# Residue Replacements in a Nanobody Designed Against a YwqK Family Antitoxin

The target was a bacterial antitoxin of the YwqK family, or possibly one domain of it. Its binding site lay mainly on β-strands, with hydrophobic side chains interspersed among polar and charged ones.

Target sequence: MKKVLILIVALSMISCGNNSKEIDLSLLENRSGTFYEKGMDKPFTGKVTAQYPDGQKMLESYWKDGKQEGKQIQYYKDGKPKIEGIFKDGKANGLIKVYDEFGKIIVQEEWRDGVKVKK

Starting nanobody: EVQLVESGGGVVQPGGSLRLSCAASGFTFSFLGESWVRQAPGKGPEWVSWILFEGDITFYADSVKGRFTISRDNSKNTLYLQMNSLRPEDTALYYCARDYGFVGANIFRYSSQGTLVTVSS

Backbone model:
């Protein structure tokens, strides 16, 4: 099956005093467990996004020094959350939630330092 | 109950090819992240490849990029790893694993027992 990818590239200007970089997921590289923007020698810090073929947001993820840091979220095409989790230094550290298409939580798990907290 | 069963390992000469398969049962598509991981003798696990959203988004370790291809067949709920141009350093026990699909996930919820790939003359 061939999928037609329509990529809508939005150029945004980063204002003085706020150094938040946002890149498309296709530009993110995994180098031995530490993630970089393609062509860069420093581990990536900033926001990563991806879009569905119709341009709707599919995911956003936040990174510090090449590791997941903060909220990680994926969306259904209608903008409702699909999967979300909290990460620190590349490890799940907080709640992981999975939603059905109607907004109902169908999985909720607590994680600490990359280990699922049992009951 | 989620089960992951892998196959396709074996002995192959350098430059050869193998195709690994990993069939899942009990898995829902809300678990969208699928990986191949390998462990060479005497070494720790090494992430090899990862696929998200029914094959739309793929990642590879630099050591295998251009030689290995991850794919899936959703009708069979089966993950594949096509390994070409094999080298002796690719010798390892290969596992498949599933996670929730977070980008760059280090949280495998399920993993298989592994299938041995040996690359030698």
């Amino acid at each position: 099956m061939k999928k037609v990818l329509i990529l809508i590239v939005a150029l945004s200007m980063i204002s003085c005093g706020n150094n938040s970089k946002e890149i498309d997921l296709s530009l993110l590289e995994n180098r031995s467990g530490t993630f970089y923007e393609k062509g860069m020698d420093k581990p990536f810090t900033g926001k990563v996004t991806a879009q569905y073929p119709d341009g709707q947001k599919m995911l956003e993820s936040y990174w510090k020094d090449g590791k997941q840091e903060g909220k990680q979220i994926q969306y259904y095409k209608d903008g409702k959350p699909k999967i979300e989790g909290i990460f620190k230094d590349g490890k799940a550290n907080g709640l992981i939630k999975v939603y059905d298409e109607f907004g109902k939580i169908i999985v909720q798990e607590e994680w600490r330092d990359g280990v699922k907290v049992k009951k | 109950e989620v089960q992951l069963v892998e196959s396709g390992g074996g002995v192959v000469q350098p430059g050869g090819s193998l195709r690994l398969s990993c069939a899942a049962s009990g898995f829902t598509f809300s678990f969208l992240g699928e990986s191949w991981v390998r462990q060479a003798p005497g070494k720790g696990p090494e992430w090899v490849s990862w696929i998200l959203f029914e094959g739309d988004i793929t990642f590879y370790a630099d050591s295998v990029k251009g030689r290995f291809t991850i794919s899936r067949d959703n009708s069979k709920n089966t993950l594949y790893l096509q390994m070409n141009s094999l080298r002796p350093e690719d010798t390892a026990l290969y596992y498949c694993a599933r996670d929730y699909g977070f980008v760059g996930a280090n949280i495998f919820r399920y993993s298989s027992q592994g299938t041995l790939v040996t690359v030698s003359s």

Initially, the nanobody's third complementarity-determining region (CDR3) supplied most contacts, extending from target W63 and Q68 to I96, E109 and W111. All complexes were modelled, and all outcomes were computed rather than measured.

Numbering is sequential along each chain and follows no antibody scheme. Residues belong to the binder unless assigned to the target. Each mutant was built from the best design so far, called the reference, and its replacements were discarded unless stated otherwise.

## 1. D56->T, F102->E, G104->P

In CDR3, F102 lay against a target patch including I83, F87 and I96, while G104 grazed target F35 and Q68. D56, in CDR2, had no stable partner. In this mutant, predicted recognition of the target was far poorer than in the reference. No reliable pose emerged. Placing a carboxylate on a hydrophobic patch may have been costly, although that change was not isolated.

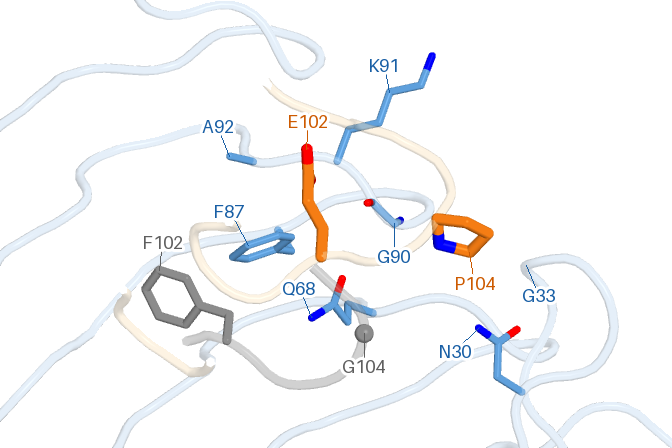
F102->E and G104->P overlaid on the earlier pose, with old side chains gray, new ones orange and target residues, including Q68 and F87, blue. In every panel, a dashed line is a polar contact in that particular model; the text follows the consensus of the predictions, so the two can differ.

## 2. Y100->D

Y100, in CDR3, rested on target I96, V98 and V107 and hydrogen-bonded to target E109. The replacement sharply lowered predicted affinity, and the binder could not be placed with confidence. Aspartate probably failed to cover the hydrophobic surface while bringing negative charge near the target glutamate.

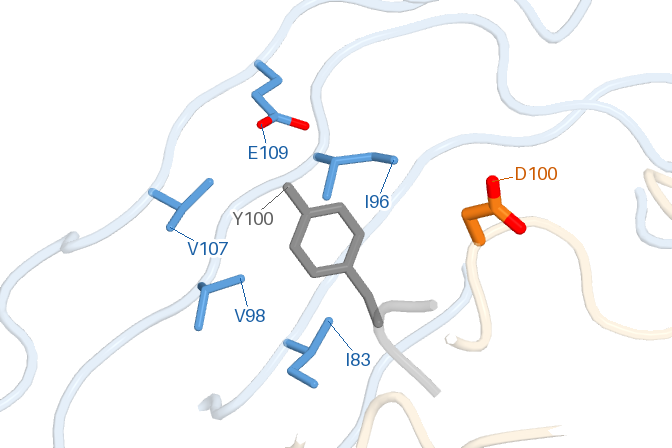
Y100->D overlaid on the earlier pose, near target I96, V98, V107 and E109.

## 3. F53->N, Y100->H, G104->A, N106->G

Of these residues, only Y100 engaged the target substantially, through its ring and hydroxyl. Upon their replacement, the complex was predicted to form far less readily. Its geometry was uncertain. The smaller, more polar histidine may have substituted poorly for tyrosine, but the other changes could have contributed.

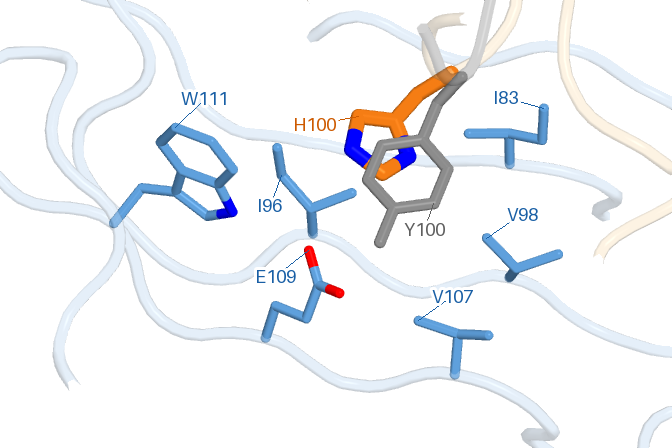
Y100->H with target I96, V98, E109 and W111.

## 4. F59->N

F59, just beyond CDR2, lightly touched target L25 and L28. Modelled recognition was poorer in the asparagine mutant than in the reference, and no dependable pose was found. Even marginal contact with these leucines seemed to suit an aromatic ring better than a polar amide.

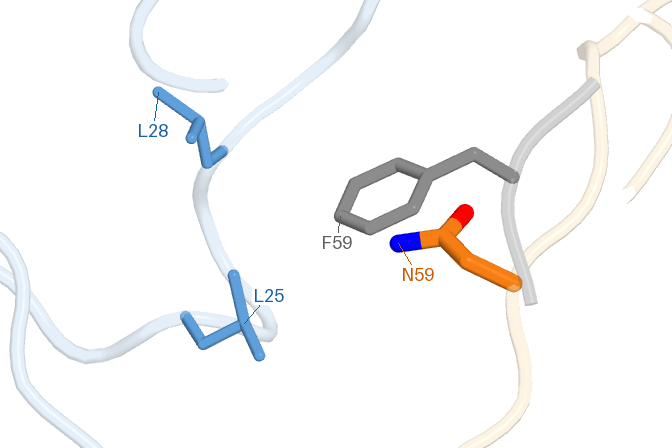
F59->N beside target L25 and L28.

## 5. N106->G

N106 sat in CDR3 without a persistent target contact. Replacing it greatly raised predicted affinity, and the mutant became the reference.

Glycine also lacked a stable partner, but the pose shifted. In CDR1, F29 reached target I83, S30 hydrogen-bonded to target K82, and L32 met target L59. Meanwhile, Y100 left target V98 and V107, and G101 lost its backbone bond to target Q74. Glycine permits unusual backbone angles, so it probably acted indirectly by letting the loop settle differently.

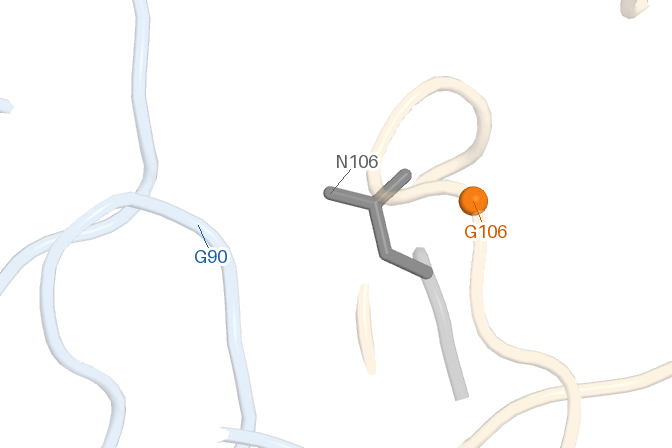
N106->G with target G90.

## 6. F29->L, L32->Q, F102->T, G104->W

F29 contacted target I83 and V98, L32 met target M58 and L59, and F102 now lay on target L25, W63 and Q68. G104 skimmed target N30 and G33. With these replacements, the complex was expected to form much less readily. No convincing pose remained. Weaker CDR1 packing or crowding by tryptophan was plausible, but neither could be singled out.

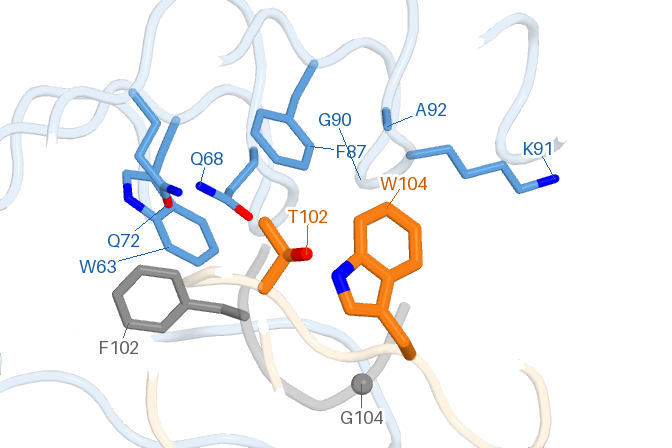
F102->T and G104->W overlaid on the earlier pose, near target W63, Q68 and F87.

## 7. L32->D, L52->V, G55->S, Y100->H

Both leucines touched target M58, while G55 had no steady partner. Y100 lay against target I96 and W111 and hydrogen-bonded to target Q72 and E109. Predicted recognition fell far below that of the reference, leaving the pose unresolved. Charge at a hydrophobic contact and loss of the tyrosine were both possible causes.

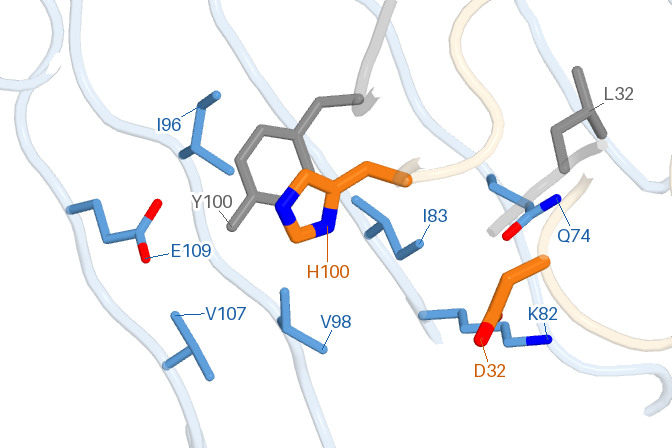
Y100->H and L32->D with target I83, I96, V98 and E109.

## 8. F102->T, V103->T, G104->P, I107->A

Within CDR3, F102 covered target L25, W63 and Q68, and the V103 backbone bonded to target N30. G104 made only glancing contact, and I107 leaned on target K91 and G114. Together, the replacements raised predicted affinity, and all were carried forward.

T102 retained target W63 and added side-chain and backbone hydrogen bonds to target Q72, while T103 settled against target F35 and W63. P104 and A107 made little or no contact, and the Y60 backbone now bonded to target N30. Threonine, bearing both a methyl and a hydroxyl, plausibly suited this mixed aromatic and amide surface, and proline may have stiffened the loop. Their individual contributions remained unknown.

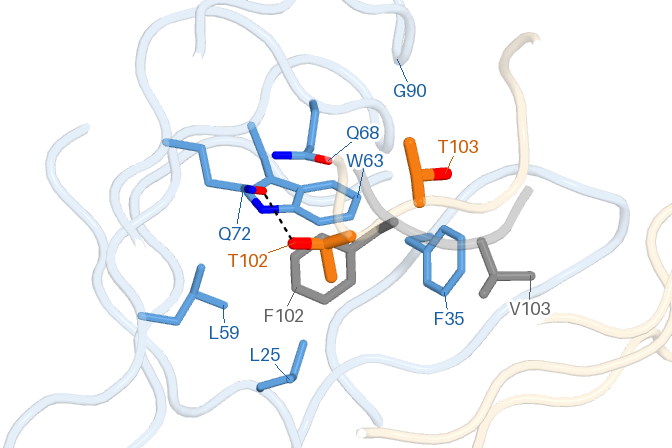
F102->T and V103->T among target F35, W63, Q68 and Q72.

## 9. Y100->L, G101->Y, T102->E

Y100 bridged target I96, W111 and E109, G101 brushed target Q68, Q72 and F87, and T102 bonded to both of those glutamines. Upon replacement, the modelled complex formed far less readily and had no well-defined arrangement. This stretch may have lacked room for larger residues at 101 and 102, and it also lost its hydrogen-bonding hydroxyls.

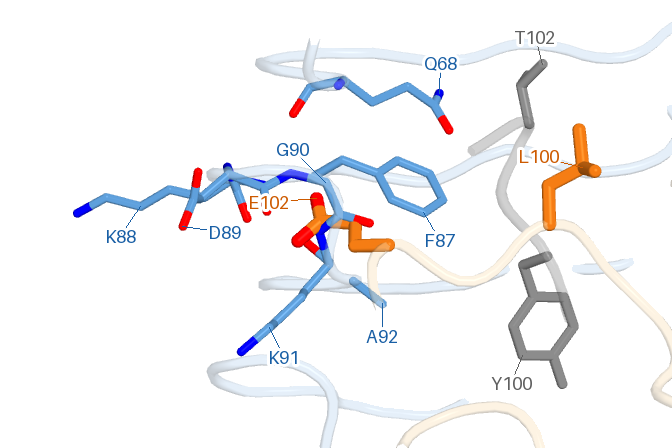
Y100->L and T102->E overlaid on the earlier pose, near target Q68, F87 and D89.

## 10. I57->Y

I57, in CDR2, rested on the target's helical L25 and S26. In the tyrosine mutant, computed recognition was much poorer than in the reference. The ring additionally reached target A50 and M58, but F29 lost target I83 and V98, and S30 lost its backbone bond to target K82. The local gain apparently came at the expense of CDR1.

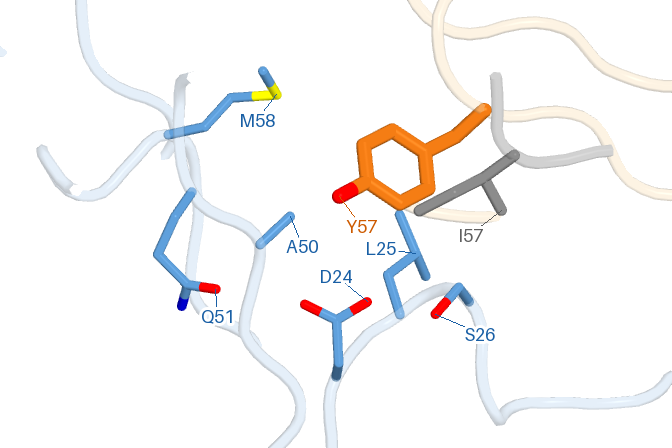
I57->Y with target L25, S26, A50 and M58.

## 11. S30->R, L52->F, G106->V, A107->L

S30 hydrogen-bonded to target K82 and L52 touched target M58, while G106 and A107 grazed target K91 and G114, respectively. These enlargements markedly lowered predicted affinity. R30 formed a salt bridge with target E101 and V106 met target G90, but the pose shifted and F29 lost its hydrophobic partners. Removing the flexible glycine may have contributed.

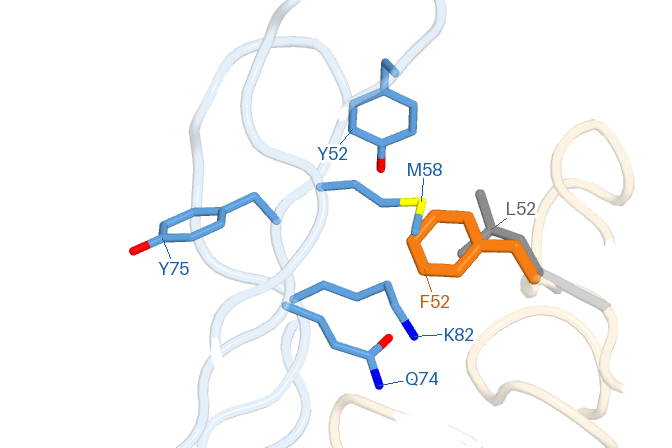
L52->F near target Y52, M58 and K82, with the old binder superposed on the new pose.

## 12. E54->D, I57->V, G101->A, R109->N

E54, in CDR2, formed a salt bridge with target K77, and R109, in CDR3, formed one with target E109 while lying against target W111. I57 touched target L25 and S26, and G101 made only light contact. After these replacements, the complex was predicted to form much less readily. V57 kept its partners and A101 met target F87, but both salt bridges disappeared, probably because the shorter side chains lacked the reach or the charge.

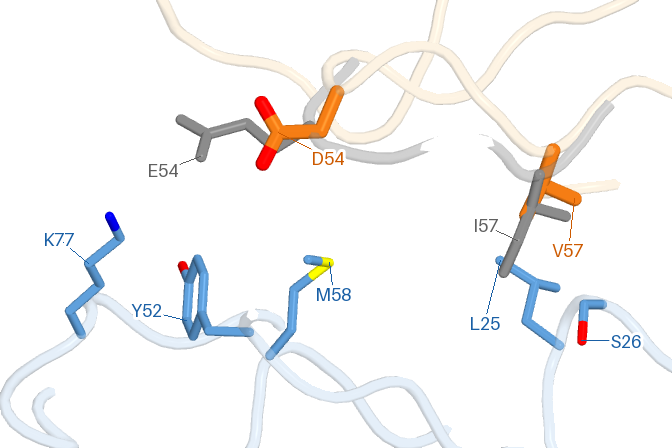
I57->V and E54->D with target L25, S26, Y52 and K77.

## 13. F31->I, E54->W, F59->L, Y100->Q

F31 skimmed target Q74 and I83, E54 engaged target Y52 and K77, F59 covered target L25, L28 and F35, and Y100 held target I96 and W111. Predicted recognition was far weaker in this mutant. The binder adopted a different pose, with I31 on target L25, W54 on target F87, L59 on target I96, and Q100 scarcely engaged. The original orientation had presumably lost too many supports.

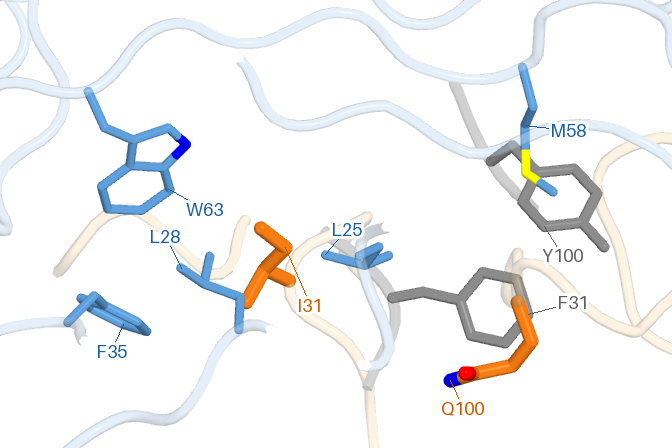
Y100->Q and F31->I near target L25, F35 and M58, with the old binder superposed on the new pose.

## 14. F29->I, T102->I, P104->V

F29 covered target I83, V98 and V107, T102 bonded to target Q68 and Q72, and P104 had no lasting contact. The replacements severely reduced expected affinity, and no trustworthy pose resulted. Loss of the aromatic ring, the hydroxyl or the proline's rigidity could each have mattered.

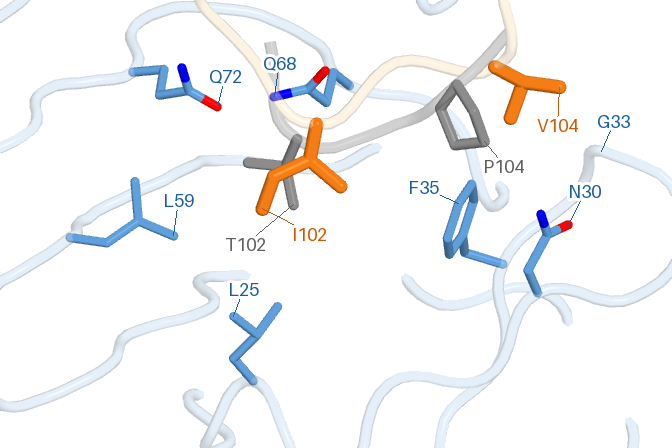
T102->I and P104->V with target F35, Q68 and Q72.

## 15. R109->D

R109 paired with target E109 and lay on target W111, though close to the like charge of target K116. Upon charge reversal, the modelled complex formed far less readily. D109 gained a salt bridge to target K116 but gave up both former partners, and F29 lost its packing. Arginine's contacts therefore seemed to outweigh the nearby repulsion.

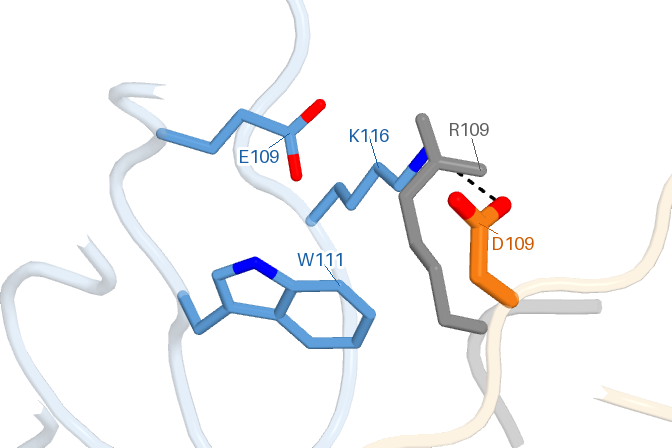
R109->D beside target E109, W111 and K116.

## 16. L32->Y

L32, in CDR1, contacted target L59 and Q74. In this mutant, predicted recognition was far below that of the reference. The pose shifted, with Y32 occupying target I83 and V98, F29 leaving them, and F31 reaching target Y76, K82 and E101. Tyrosine apparently displaced F29 without adequate compensation in this background.

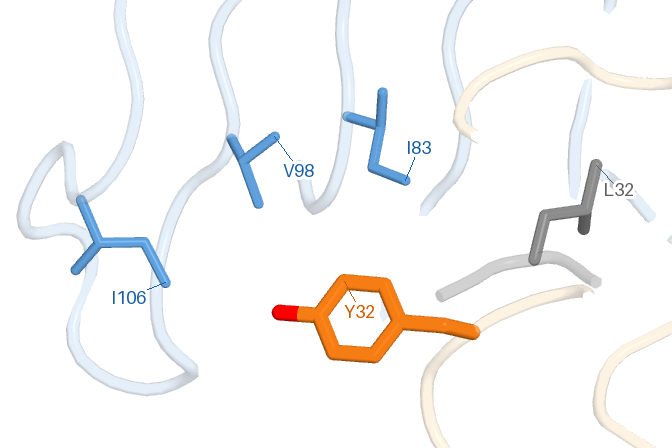
L32->Y near target I83, V98 and I106, with the old binder superposed on the new pose.

## 17. S30->Q, L32->S, I57->Y, R109->I

S30 bonded to target K82, L32 met target L59 and Q74, I57 touched target L25 and S26, and R109 paired with target E109. The combination greatly lowered computed affinity. Y57 added target A50 and I109 retained target W111, but the salt bridge vanished and positions 29, 30 and 32 largely disengaged. These losses probably exceeded any gain in packing.

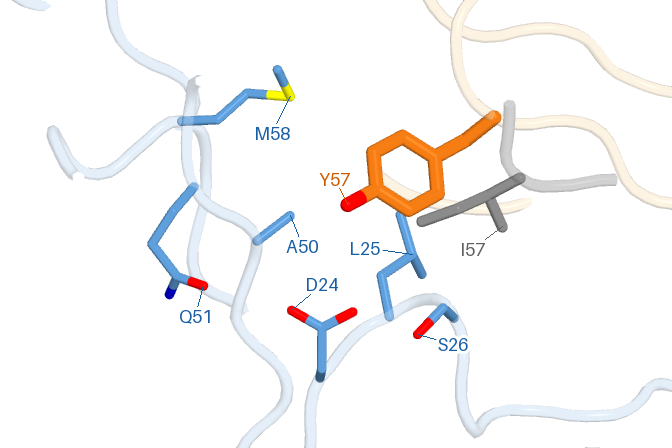
I57->Y beside target L25, S26 and A50.

## 18. L32->Y, I57->Y, F108->L

L32 lay against target L59 and Q74, and I57 against target L25 and S26, whereas F108, in CDR3, had no stable target contact. Upon their joint replacement, the complex was predicted to form more readily, and this mutant became the reference.

Y32 took over target I83 and V98 from F29, F31 gained target Y76, K82 and E101, and Y57 extended to target A50. L108 only grazed target W111. Each tyrosine alone had been strongly unfavorable despite similar contacts, so the contacts did not explain the reversal. The tyrosines may have favored a shared orientation, or L108 may have eased their fit, but no mutant separated these possibilities.

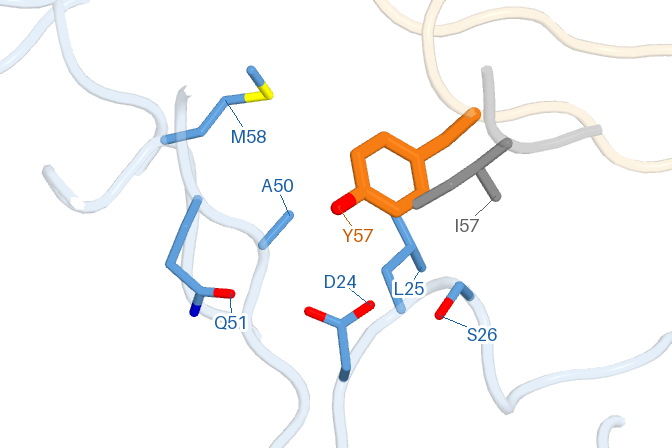
I57->Y among target L25, S26, A50 and M58.

## 19. F31->A, F53->P, A107->V

F31 lay against target Y76, E101 and I106, F53 against target Y52, M58, Q74 and K82, and A107 against target F87. The replacements steeply lowered predicted affinity and left no credible pose. Removing broad aromatic contacts from both CDR1 and CDR2 was a likely cause, though distortion by proline or crowding by valine remained possible.

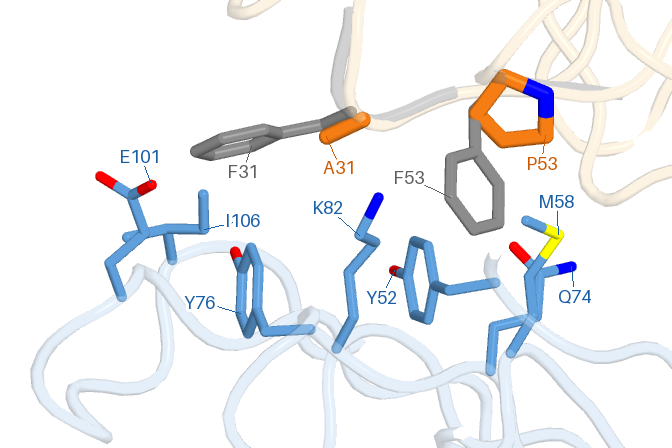
F53->P and F31->A overlaid on the earlier pose, near target Y52, M58, Y76 and I106.

## The resulting design and the target's preferences

Mutant 18 was the best design overall, with a confidently modelled interface and far better predicted binding than the start. It carried L32->Y, I57->Y, F102->T, V103->T, G104->P, N106->G, I107->A and F108->L.

Final nanobody: EVQLVESGGGVVQPGGSLRLSCAASGFTFSFYGESWVRQAPGKGPEWVSWILFEGDYTFYADSVKGRFTISRDNSKNTLYLQMNSLRPEDTALYYCARDYGTTPAGALRYSSQGTLVTVSS

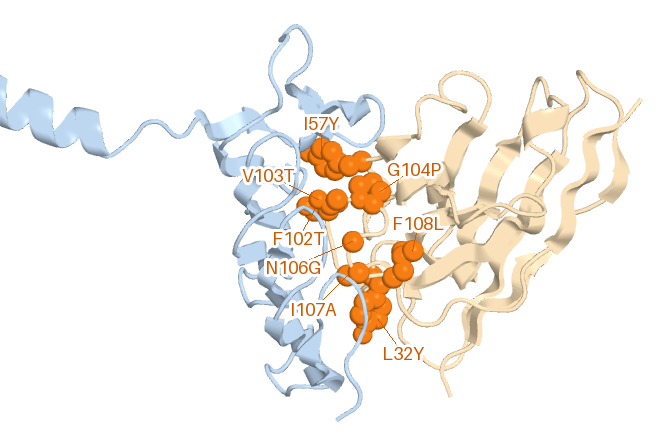
The final complex, with the target pale blue, the binder pale orange and side chains differing from the start shown as orange spheres.

The predictions favored aromatic side chains over the target's hydrophobic patches. Y100 covered target I83, I96, V98 and W111, and every mutant lacking it fared much worse. F59 covered target L25, L28 and F35, while F31 and F53 extended the interface toward target Y76 and Y52. Tyrosines at 32 and 57 were favored only together and alongside L108.

In CDR3, the preferred combination placed small, hydrogen-bonding threonines at 102 and 103 near target W63, Q68 and Q72, with proline at 104 and alanine at 107. Single replacements supported glycine at 106, whose backbone finally bonded to target A92, and a long, positive arginine at 109 against target E109 and W111.

The predictions disfavored aspartate at 100 or 109 and asparagine at 59. Less directly, they argued against glutamate at 102 and against aspartate, glutamine or serine at 32. They also disfavored additional local contacts that dislodged CDR1 from target I83 and V98.